Side-chain swaps in a nanobody against HycA

The target is the formate hydrogenlyase regulatory protein HycA from Actinomycetes, or possibly one domain of it. All structures and binding effects here are computed, not measured.

Target sequence: MPISYEPDYRTDTIGTYDGGQFFGSVTATLEDGTGANSDWYRFKRWYAVLHRFDHDGGHLDSQLWFAGTSEHEAASIDKAQAWLDALPGRVFGDIAIKLFHVETDGHVFGLVDESELYDGQDHAELLPDDLGFDPPWDGLYDT

Starting nanobody: QVQLQESGGGLVQAGGSLRLSCAASGNRSRMRYAGWYRQAPGKEREFVAAISVRGIANYADSVKGRFTISRDNAKNTVYLQMNSLKPEDTAVYYCASLLRDYWGQGTQVTVSS

The predicted pose of the binder on its target:
């Protein structure tokens, strides 16, 4: 799955390093059904995320750090930046990765096939970041 | 620019029904967690209903049993079926993409007695 580096959008911390490829992000999970009131944003669970891949796009590992709810986004940013700074030979740029998933706290993190949610139309989703990938698989995504 | 576009609002008699629709316009938009909010004049915006991409729905107590939220993921569209409408349902209804904090411009619903 190609993923385009887009520094002005949602893929501003992806690229290559000496060990392979990486996808860094700051993102939040929300429990299904939590959108029940005007304060729904307070129930977001914020994470710093670093996924690492080999040069062929095979998933190697993921670092997932739960910062807290609502007001802890800034801590996630600092944590993710520290992980990115520790990558030897890091270069931001386009990546090509395979489908993968990890699970923490009852939430899926990864690039998954969700075609069944779209009437069998080809669709992959990066969770929980909510980046949607469709044919022609050109590295562009819906948000 | 992503925009959410509501439609289906209007004037209806008490006890009547309306169906609101919300579709994303522009490029590269999806509504993984979508909801409806409403705002009457002089009141704060209040929650009406929300739905996940898997179809798990939540409702405000004031609309439970009368309103049904649904979605068509392939069309990237969310619906609000409003039955047994009351004058107190009169408001501007807003569609929202909850995780991204995108809001529509609103559609007026007016329920006359």
């Amino acid at each position: 799955m190609p993923i385009s580096y887009e520094p002005d959008y949602r893929t501003d911390t992806i690229g290559t390093y000496d060990g392979g490829q990486f996808f860094g992000s700051v993102t939040a999970t929300l429990e299904d059904g939590t959108g029940a009131n005007s304060d729904w944003y307070r129930f977001k669970r914020w994470y710093a995320v670093l996924h690492r891949f080999d040069h062929d796009g095979g998933h190697l590992d993921s670092q997932l750090w739960f910062a807290g709810t609502s007001e802890h986004e800034a801590a996630s940013i600092d944590k993710a930046q520290a992980w990115l700074d520790a990558l030897p030979g890091r270069v931001f740029g386009d990546i090509a990765i395979k489908l993968f998933h990890v699970e923490t706290d009852g939430h899926v993190f990864g690039l998954v096939d969700e075609s069944e949610l779209y009437d069998g139309q080809d669709h992959a989703e990066l969770l929980p970041d909510d980046l949607g990938f469709d044919p022609p698989w050109d590295g562009l995504y819906d948000t | 620019q992503v925009q959410l576009q509501e439609s289906g609002g209007g004037l209806v008699q008490a006890g009547g029904s309306l169906r609101l629709s919300c579709a994303a316009s522009g490029n590269r938009s999806r509504m993984r967690y979508a909801g409806w909010y409403r705002q009457a004049p002089g009141k704060e915006r209040e929650f009406v209903a929300a739905i996940s991409v898997r179809g798990i729905a939540n409702y405000a107590d004031s609309v439970k049993g009368r309103f049904t939220i649904s979605r068509d993921n392939a069309k990237n569209t969310v619906y609000l079926q409003m039955n047994s409408l009351k004058p107190e349902d009169t408001a501007v209804y807003y569609c929202a993409s909850l995780l991204r904090d995108y809001w529509g411009q609103g559609t007026q619903v007016t329920v006359s007695s």

Numbering runs sequentially along each chain, without an antibody scheme. In the starting model, the binder's CDR1 loop faces an acidic surface: Arg28 pairs with target Glu6, Arg30 with target Asp134 and Asp142, and Arg32 with target Glu114, Glu125 and Asp130. In CDR3, Leu98 and Leu99 rest against target Trp40 and Leu30, respectively. Every swap is in the binder, and each mutant is compared with the reference, the best design so far.

1. The first mutant is p.Arg32Met/p.Leu98Tyr/p.Arg100His. Arg32 holds its acidic cluster, Leu98 touches target Trp40, and Arg100 hydrogen-bonds to the backbone of target Asp130. The computed binding call is a large loss. No reliable pose emerges. Losing the Arg32 salt bridges is a plausible cause, but the swaps cannot be judged separately.

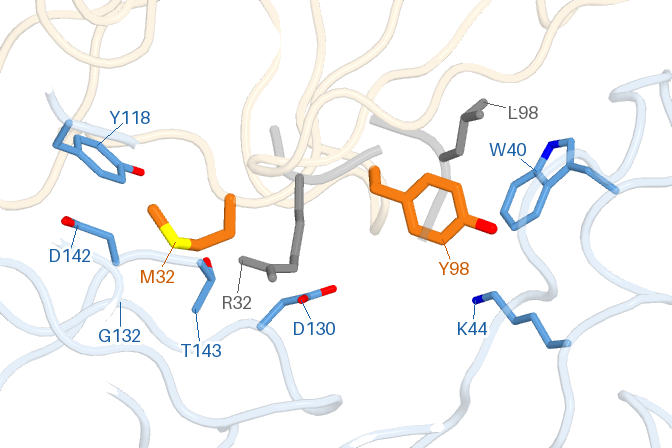
The p.Arg32Met/p.Leu98Tyr swaps near target Trp40, Tyr118 and Asp130, with old side chains gray, new ones orange and target residues blue. Dashes in these pictures mark polar contacts in a single prediction; the text counts only contacts that most of the models share.

2. The p.Arg100Ala swap removes an arginine that contacts target Asp130 but lies near the like charge of target Arg10. The likely effect is that binding gets neither stronger nor weaker. Alanine makes no lasting contact, so relief from repulsion may offset the lost hydrogen bond.

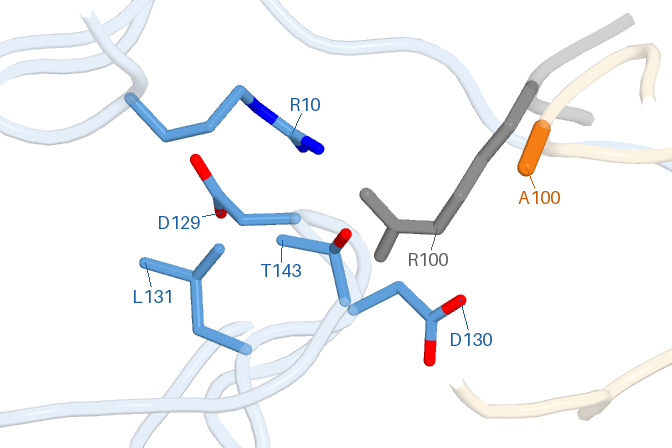
The p.Arg100Ala swap near target Arg10 and Asp130.

3. In CDR2, p.Ser52Asn lengthens a side chain that grazes target Asp32. This mutant is expected to bind about as the reference does. Asparagine hydrogen-bonds to that aspartate, but an exposed bond may gain little over bonding to water.

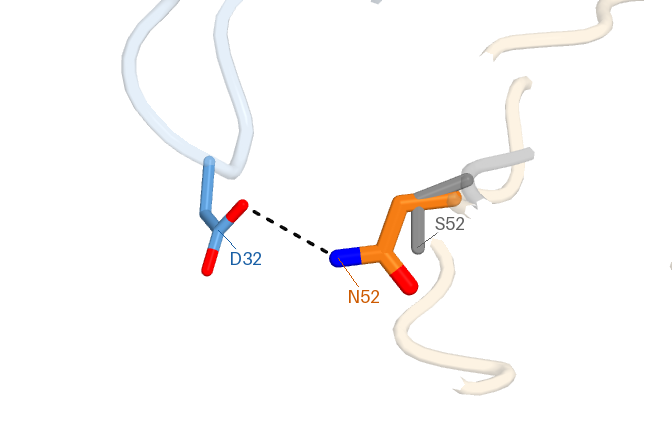
The p.Ser52Asn swap beside target Asp32.

4. With p.Ile56Val, a residue resting on target Asp32 loses a methyl group. Predicted affinity stands about level with that of the reference. Valine gives up the contact, which suggests it contributes little.

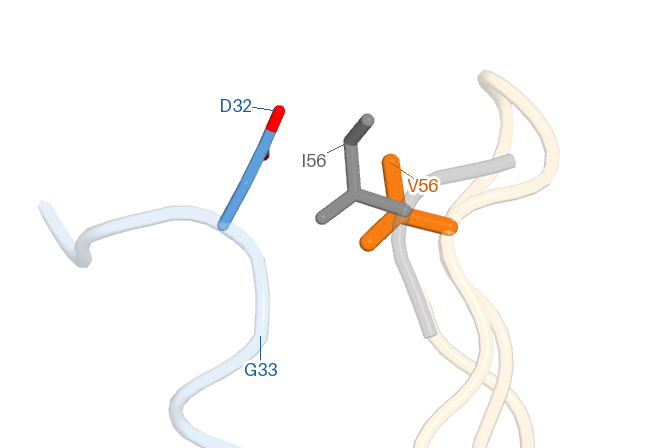
The p.Ile56Val swap near target Asp32 and Gly33.

5. Next, p.Arg100Ile puts a branched hydrocarbon in place of the arginine touching target Asp130. What this does to modelled binding is essentially nothing. Isoleucine only brushes target Thr143. Elsewhere, binder Arg28 and Arg30 lose salt bridges while binder Leu99 gains contact with target Trp40, changes that may partly cancel.

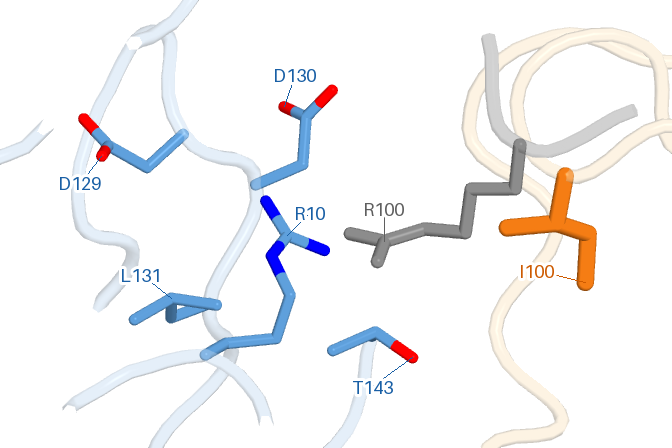
The p.Arg100Ile swap near target Arg10, Asp130 and Thr143.

6. The p.Arg100Leu swap replaces the same arginine between target Arg10 and Asp130. Introduce it and you get no real shift in predicted binding. Leucine settles against target Thr143. Arginine appears dispensable here in the starting design, which remains the reference.

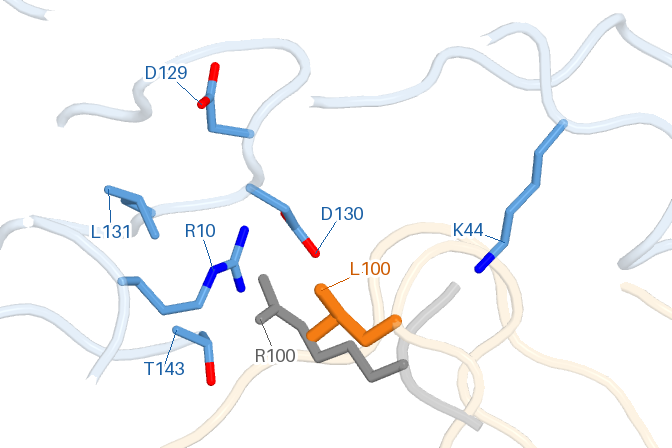
The p.Arg100Leu swap near target Arg10, Asp130 and Thr143.

7. In CDR3, p.Leu98Ile/p.Leu99Lys/p.Asp101Asn alters Leu98, which lies on target Trp40, Asp101, which skims that ring, and Leu99, which touches target Leu30 and bonds through its backbone to target Lys44. The computed call is a gain, making this the new reference. Lys99 keeps the backbone bond and adds a salt bridge to target Asp130 and hydrogen bonds to the backbones of target Ala28 and Pro128. Ile98 contacts target Gly35 and Trp40, and Asn101 leans on the ring too. A long, positive side chain plausibly suits this oxygen-rich site, although no swap is isolated here.

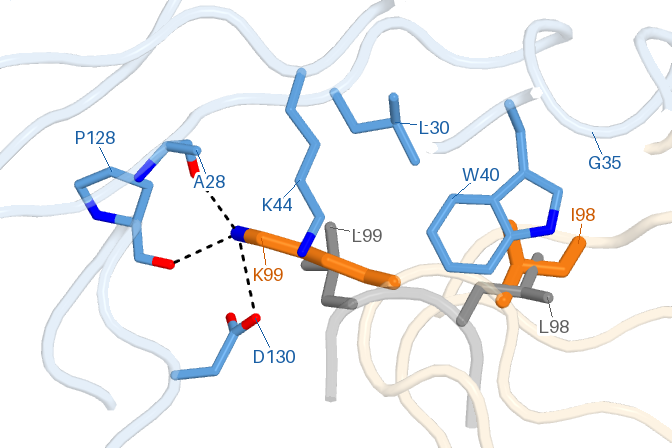
The p.Leu98Ile/p.Leu99Lys swaps among target Ala28, Gly35, Trp40, Pro128 and Asp130.

8. The p.Ala57Thr swap enlarges a CDR2 residue with no stable target contact. The predicted effect is that binding gets weaker. Threonine finds no partner either, so the contacts do not explain the loss.

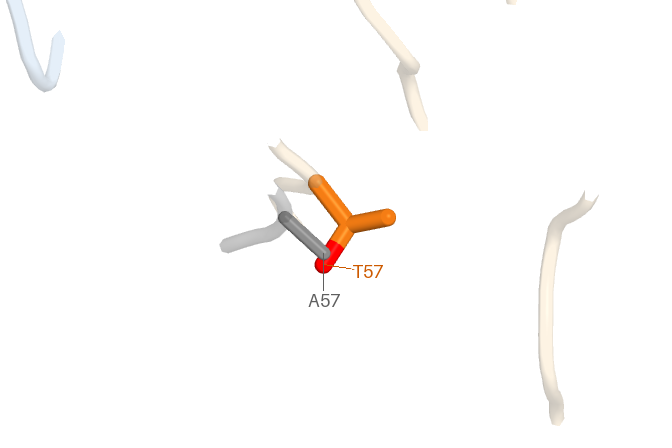
The p.Ala57Thr swap, with no target residue close enough to draw.

9. Next door, p.Asn58Asp puts a negative charge on a residue that just reaches target Gly33. The mutant is predicted to bind more avidly than the reference, and replaces it. Aspartate makes the same faint contact, leaving the gain without a clear structural cause.

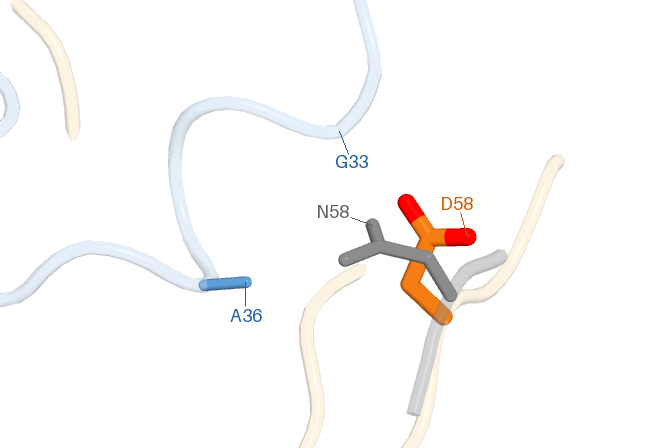
The p.Asn58Asp swap near target Gly33 and Ala36.

10. The p.Ile56Thr swap adds polarity at a position that now has no persistent target contact. Computed affinity stands below that of the reference. Threonine also stays clear of the target, and binder Arg30 loses its packing against target Thr143. Given the earlier tolerance of valine, the loop may prefer a nonpolar residue here.

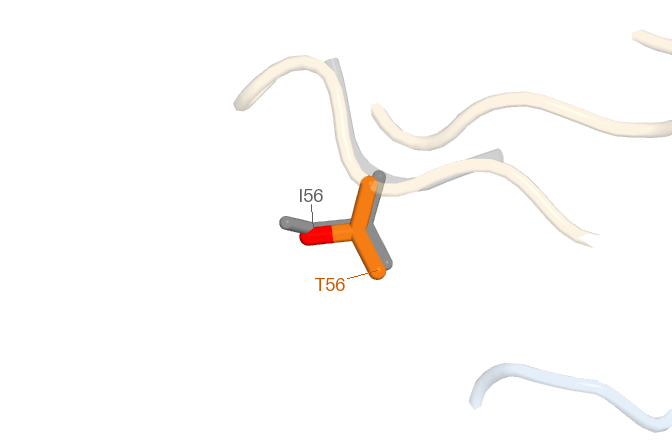
The p.Ile56Thr swap, with no target residue within drawing range.

11. In CDR1, p.Tyr33Arg replaces a tyrosine that lies against target Leu30 and Gly35 and hydrogen-bonds to the target backbone from Gly33 to Gly35. What this does to predicted binding is reduce it sharply. Arginine pairs with target Asp32 and bonds to the backbone of target Glu31, while binder Ile98 loses target Gly35. A salt bridge seems a poor substitute for the ring's close fit.

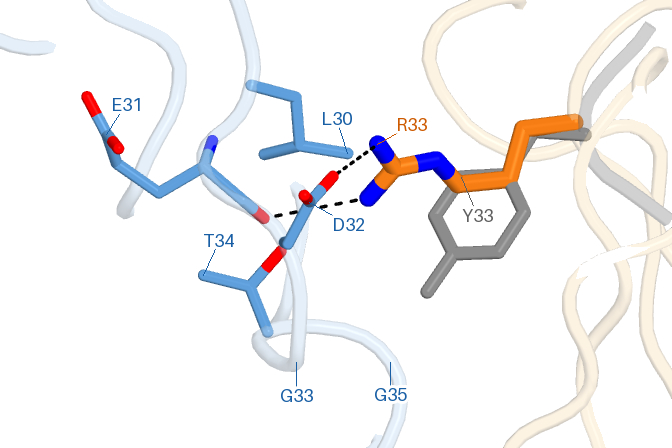
The p.Tyr33Arg swap along target Leu30 to Gly35.

12. The p.Gly26Ser swap adds a side chain where glycine makes no lasting target contact. Introduce it and you get an improvement in modelled binding, so it joins the reference. Serine has no steady partner itself, but nearby binder Arg28 gains backbone-mediated bonds with target Tyr9, Tyr141 and Thr143, while other bonds to target Asp142 and Thr143 disappear. Serine is less flexible than glycine and may favor a useful CDR1 shape.

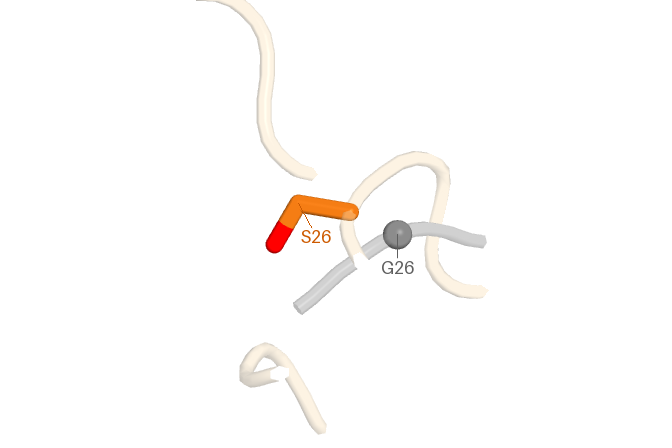
The p.Gly26Ser swap, with no target residue near enough to show.

13. The p.Tyr33Asp/p.Ile98Leu/p.Lys99Leu mutant changes the tyrosine along target Gly33 to Gly35, the isoleucine on target Gly35 and Trp40, and the lysine paired with target Asp130. The predicted binding call is a loss. Asp33 holds no contact, Leu98 touches target Leu30 and Trp40, and Leu99 rests on target Ala28 and Thr29 without a salt bridge. The missing ring and positive charge may both contribute.

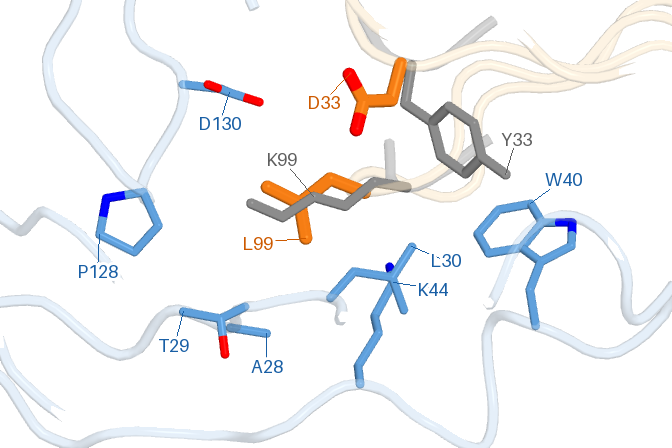
The p.Tyr33Asp/p.Lys99Leu swaps near target Ala28, Thr29, Leu30 and Asp130.

14. In p.Asn27Leu/p.Arg28Asn/p.Asn101Ser, the outgoing Asn27 grazes target Asp142, Arg28 engages target Glu6, Tyr9, Tyr141 and Thr143, and Asn101 leans on target Trp40. The expected effect is that binding gets much weaker. All the replacements make only glancing contacts. Removing Arg28 probably matters, since asparagine lacks its reach and charge, but the other swaps may share the cost.

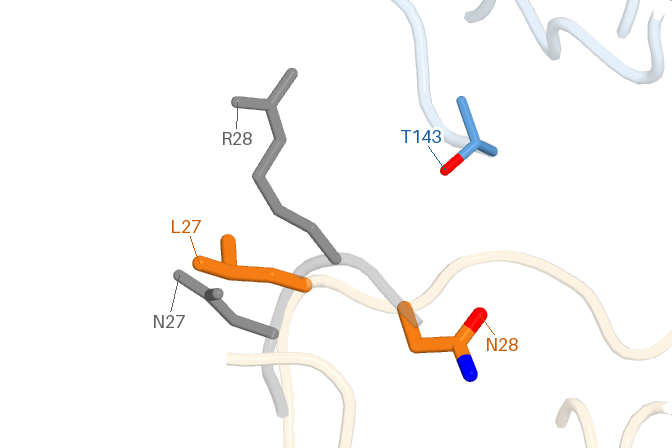
The p.Asn27Leu/p.Arg28Asn swaps near target Thr143, with the old binder laid onto the new pose.

15. The p.Ile98Val swap shortens the side chain spanning target Gly35 and Trp40. This mutant is predicted to bind far less avidly than the reference. Valine reaches only the tryptophan, and binder Arg30 trades target Glu125 for target Asp134 and Asp142. The extra carbon of isoleucine may fill a space that helps seat the whole binder.

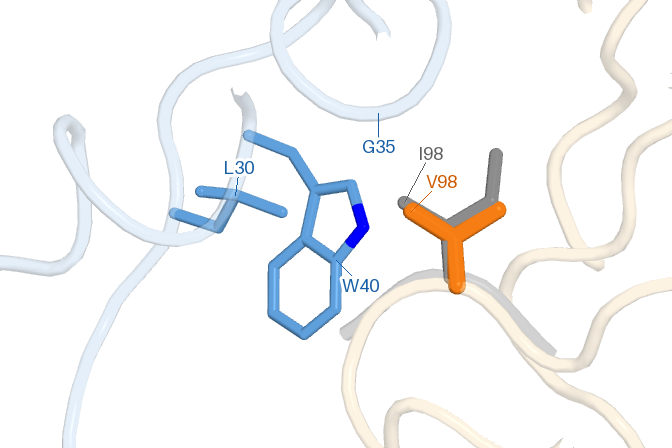
The p.Ile98Val swap near target Leu30, Gly35 and Trp40.

16. The p.Arg30Leu/p.Arg32Asn/p.Tyr102Asn mutant replaces both arginines paired with target Glu125, along with a tyrosine bonded to target Arg10 and Thr143. Modelled affinity stands far below that of the reference. Leu30 and Asn102 lose steady contact, and Asn32 offers only neutral hydrogen bonds to target Glu125 and Asp130. As with the first mutant, this suggests a need for positive charge without singling out a position.

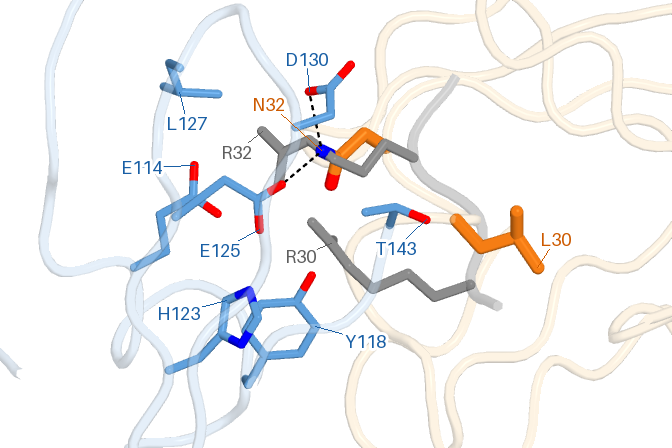
The p.Arg30Leu/p.Arg32Asn swaps near target Glu114, Tyr118, Glu125 and Asp130.

17. With p.Ser52Ala, the serine lightly touching target Asp32 loses its hydroxyl. What this does to computed binding is reduce it greatly. Alanine has no stable contact, and binder Arg30 loses its salt bridge to target Glu125. Since asparagine is tolerated in the starting design, a polar group may be what counts, though so faint a contact hardly explains the size of the drop.

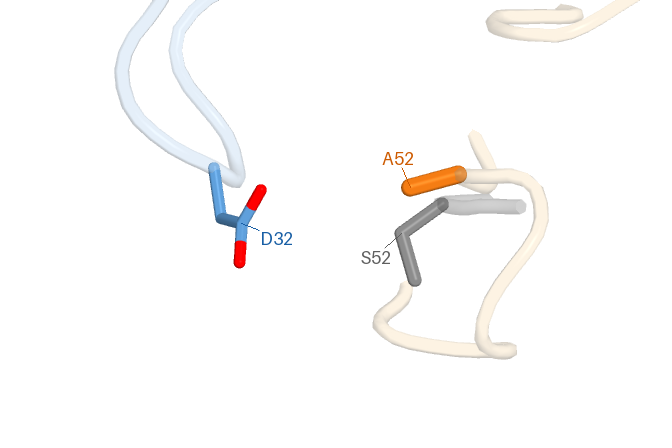
The p.Ser52Ala swap beside target Asp32.

18. The p.Arg100Phe swap replaces an arginine that now touches target Arg10 and Thr143 and bonds to the backbones of target Asp129 and Asp130. Introduce it and you get a decline in predicted binding. The ring lies against target Arg10, Asp130 and Thr143 but cannot supply those bonds. Alanine, isoleucine and leucine cost nothing in the starting design, so either the ring fits poorly or arginine matters more in the altered CDR3.

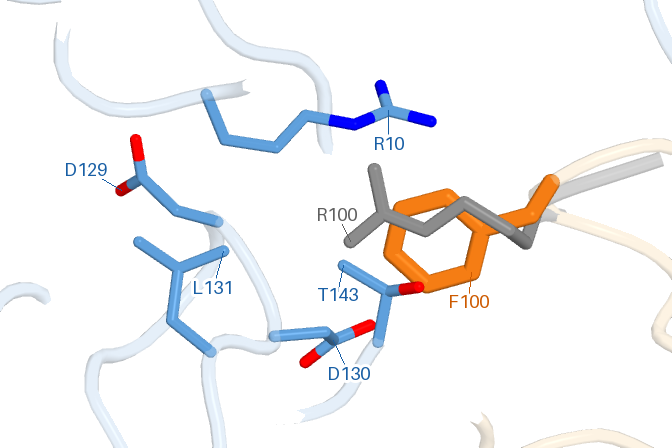
The p.Arg100Phe swap near target Arg10, Asp129, Asp130 and Thr143.

The best design overall is mutant 12, carrying p.Gly26Ser/p.Asn58Asp/p.Leu98Ile/p.Leu99Lys/p.Asp101Asn. It is predicted to bind far better than the start, and its interface is modelled with confidence.

Final nanobody: QVQLQESGGGLVQAGGSLRLSCAASSNRSRMRYAGWYRQAPGKEREFVAAISVRGIADYADSVKGRFTISRDNAKNTVYLQMNSLKPEDTAVYYCASIKRNYWGQGTQVTVSS

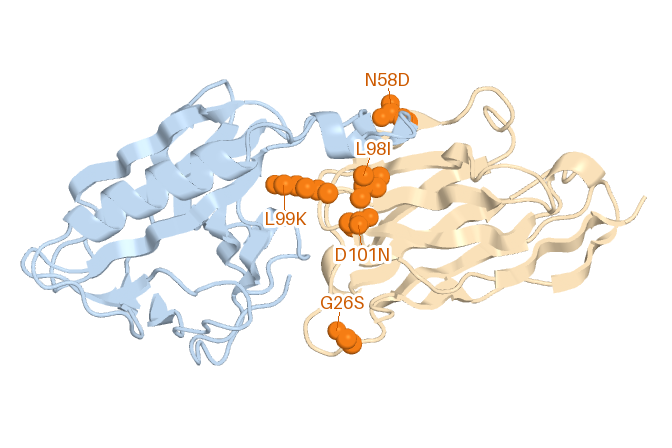
The final complex, with the target pale blue, the binder pale orange and side chains that differ from the start as orange spheres.

The predictions favor long, positive side chains facing HycA's acidic surface: binder Arg28 at target Glu6, binder Arg30 and Arg32 around target Glu114, Glu125 and Asp130, and binder Lys99 at target Asp130. That evidence comes from combined swaps. Single swaps support close packing around target Leu30, Gly35 and Trp40, with a hydrogen-bonding aromatic at binder position 33 and the full bulk of isoleucine at 98. At the binder's margins, the models prefer Ser26, Asp58, a small Ala57, a polar residue at 52 and a nonpolar one at 56. They argue against stripping the CDR1 arginines, placing phenylalanine at 100, or trading Tyr33 for a charged residue, even one that forms a new salt bridge.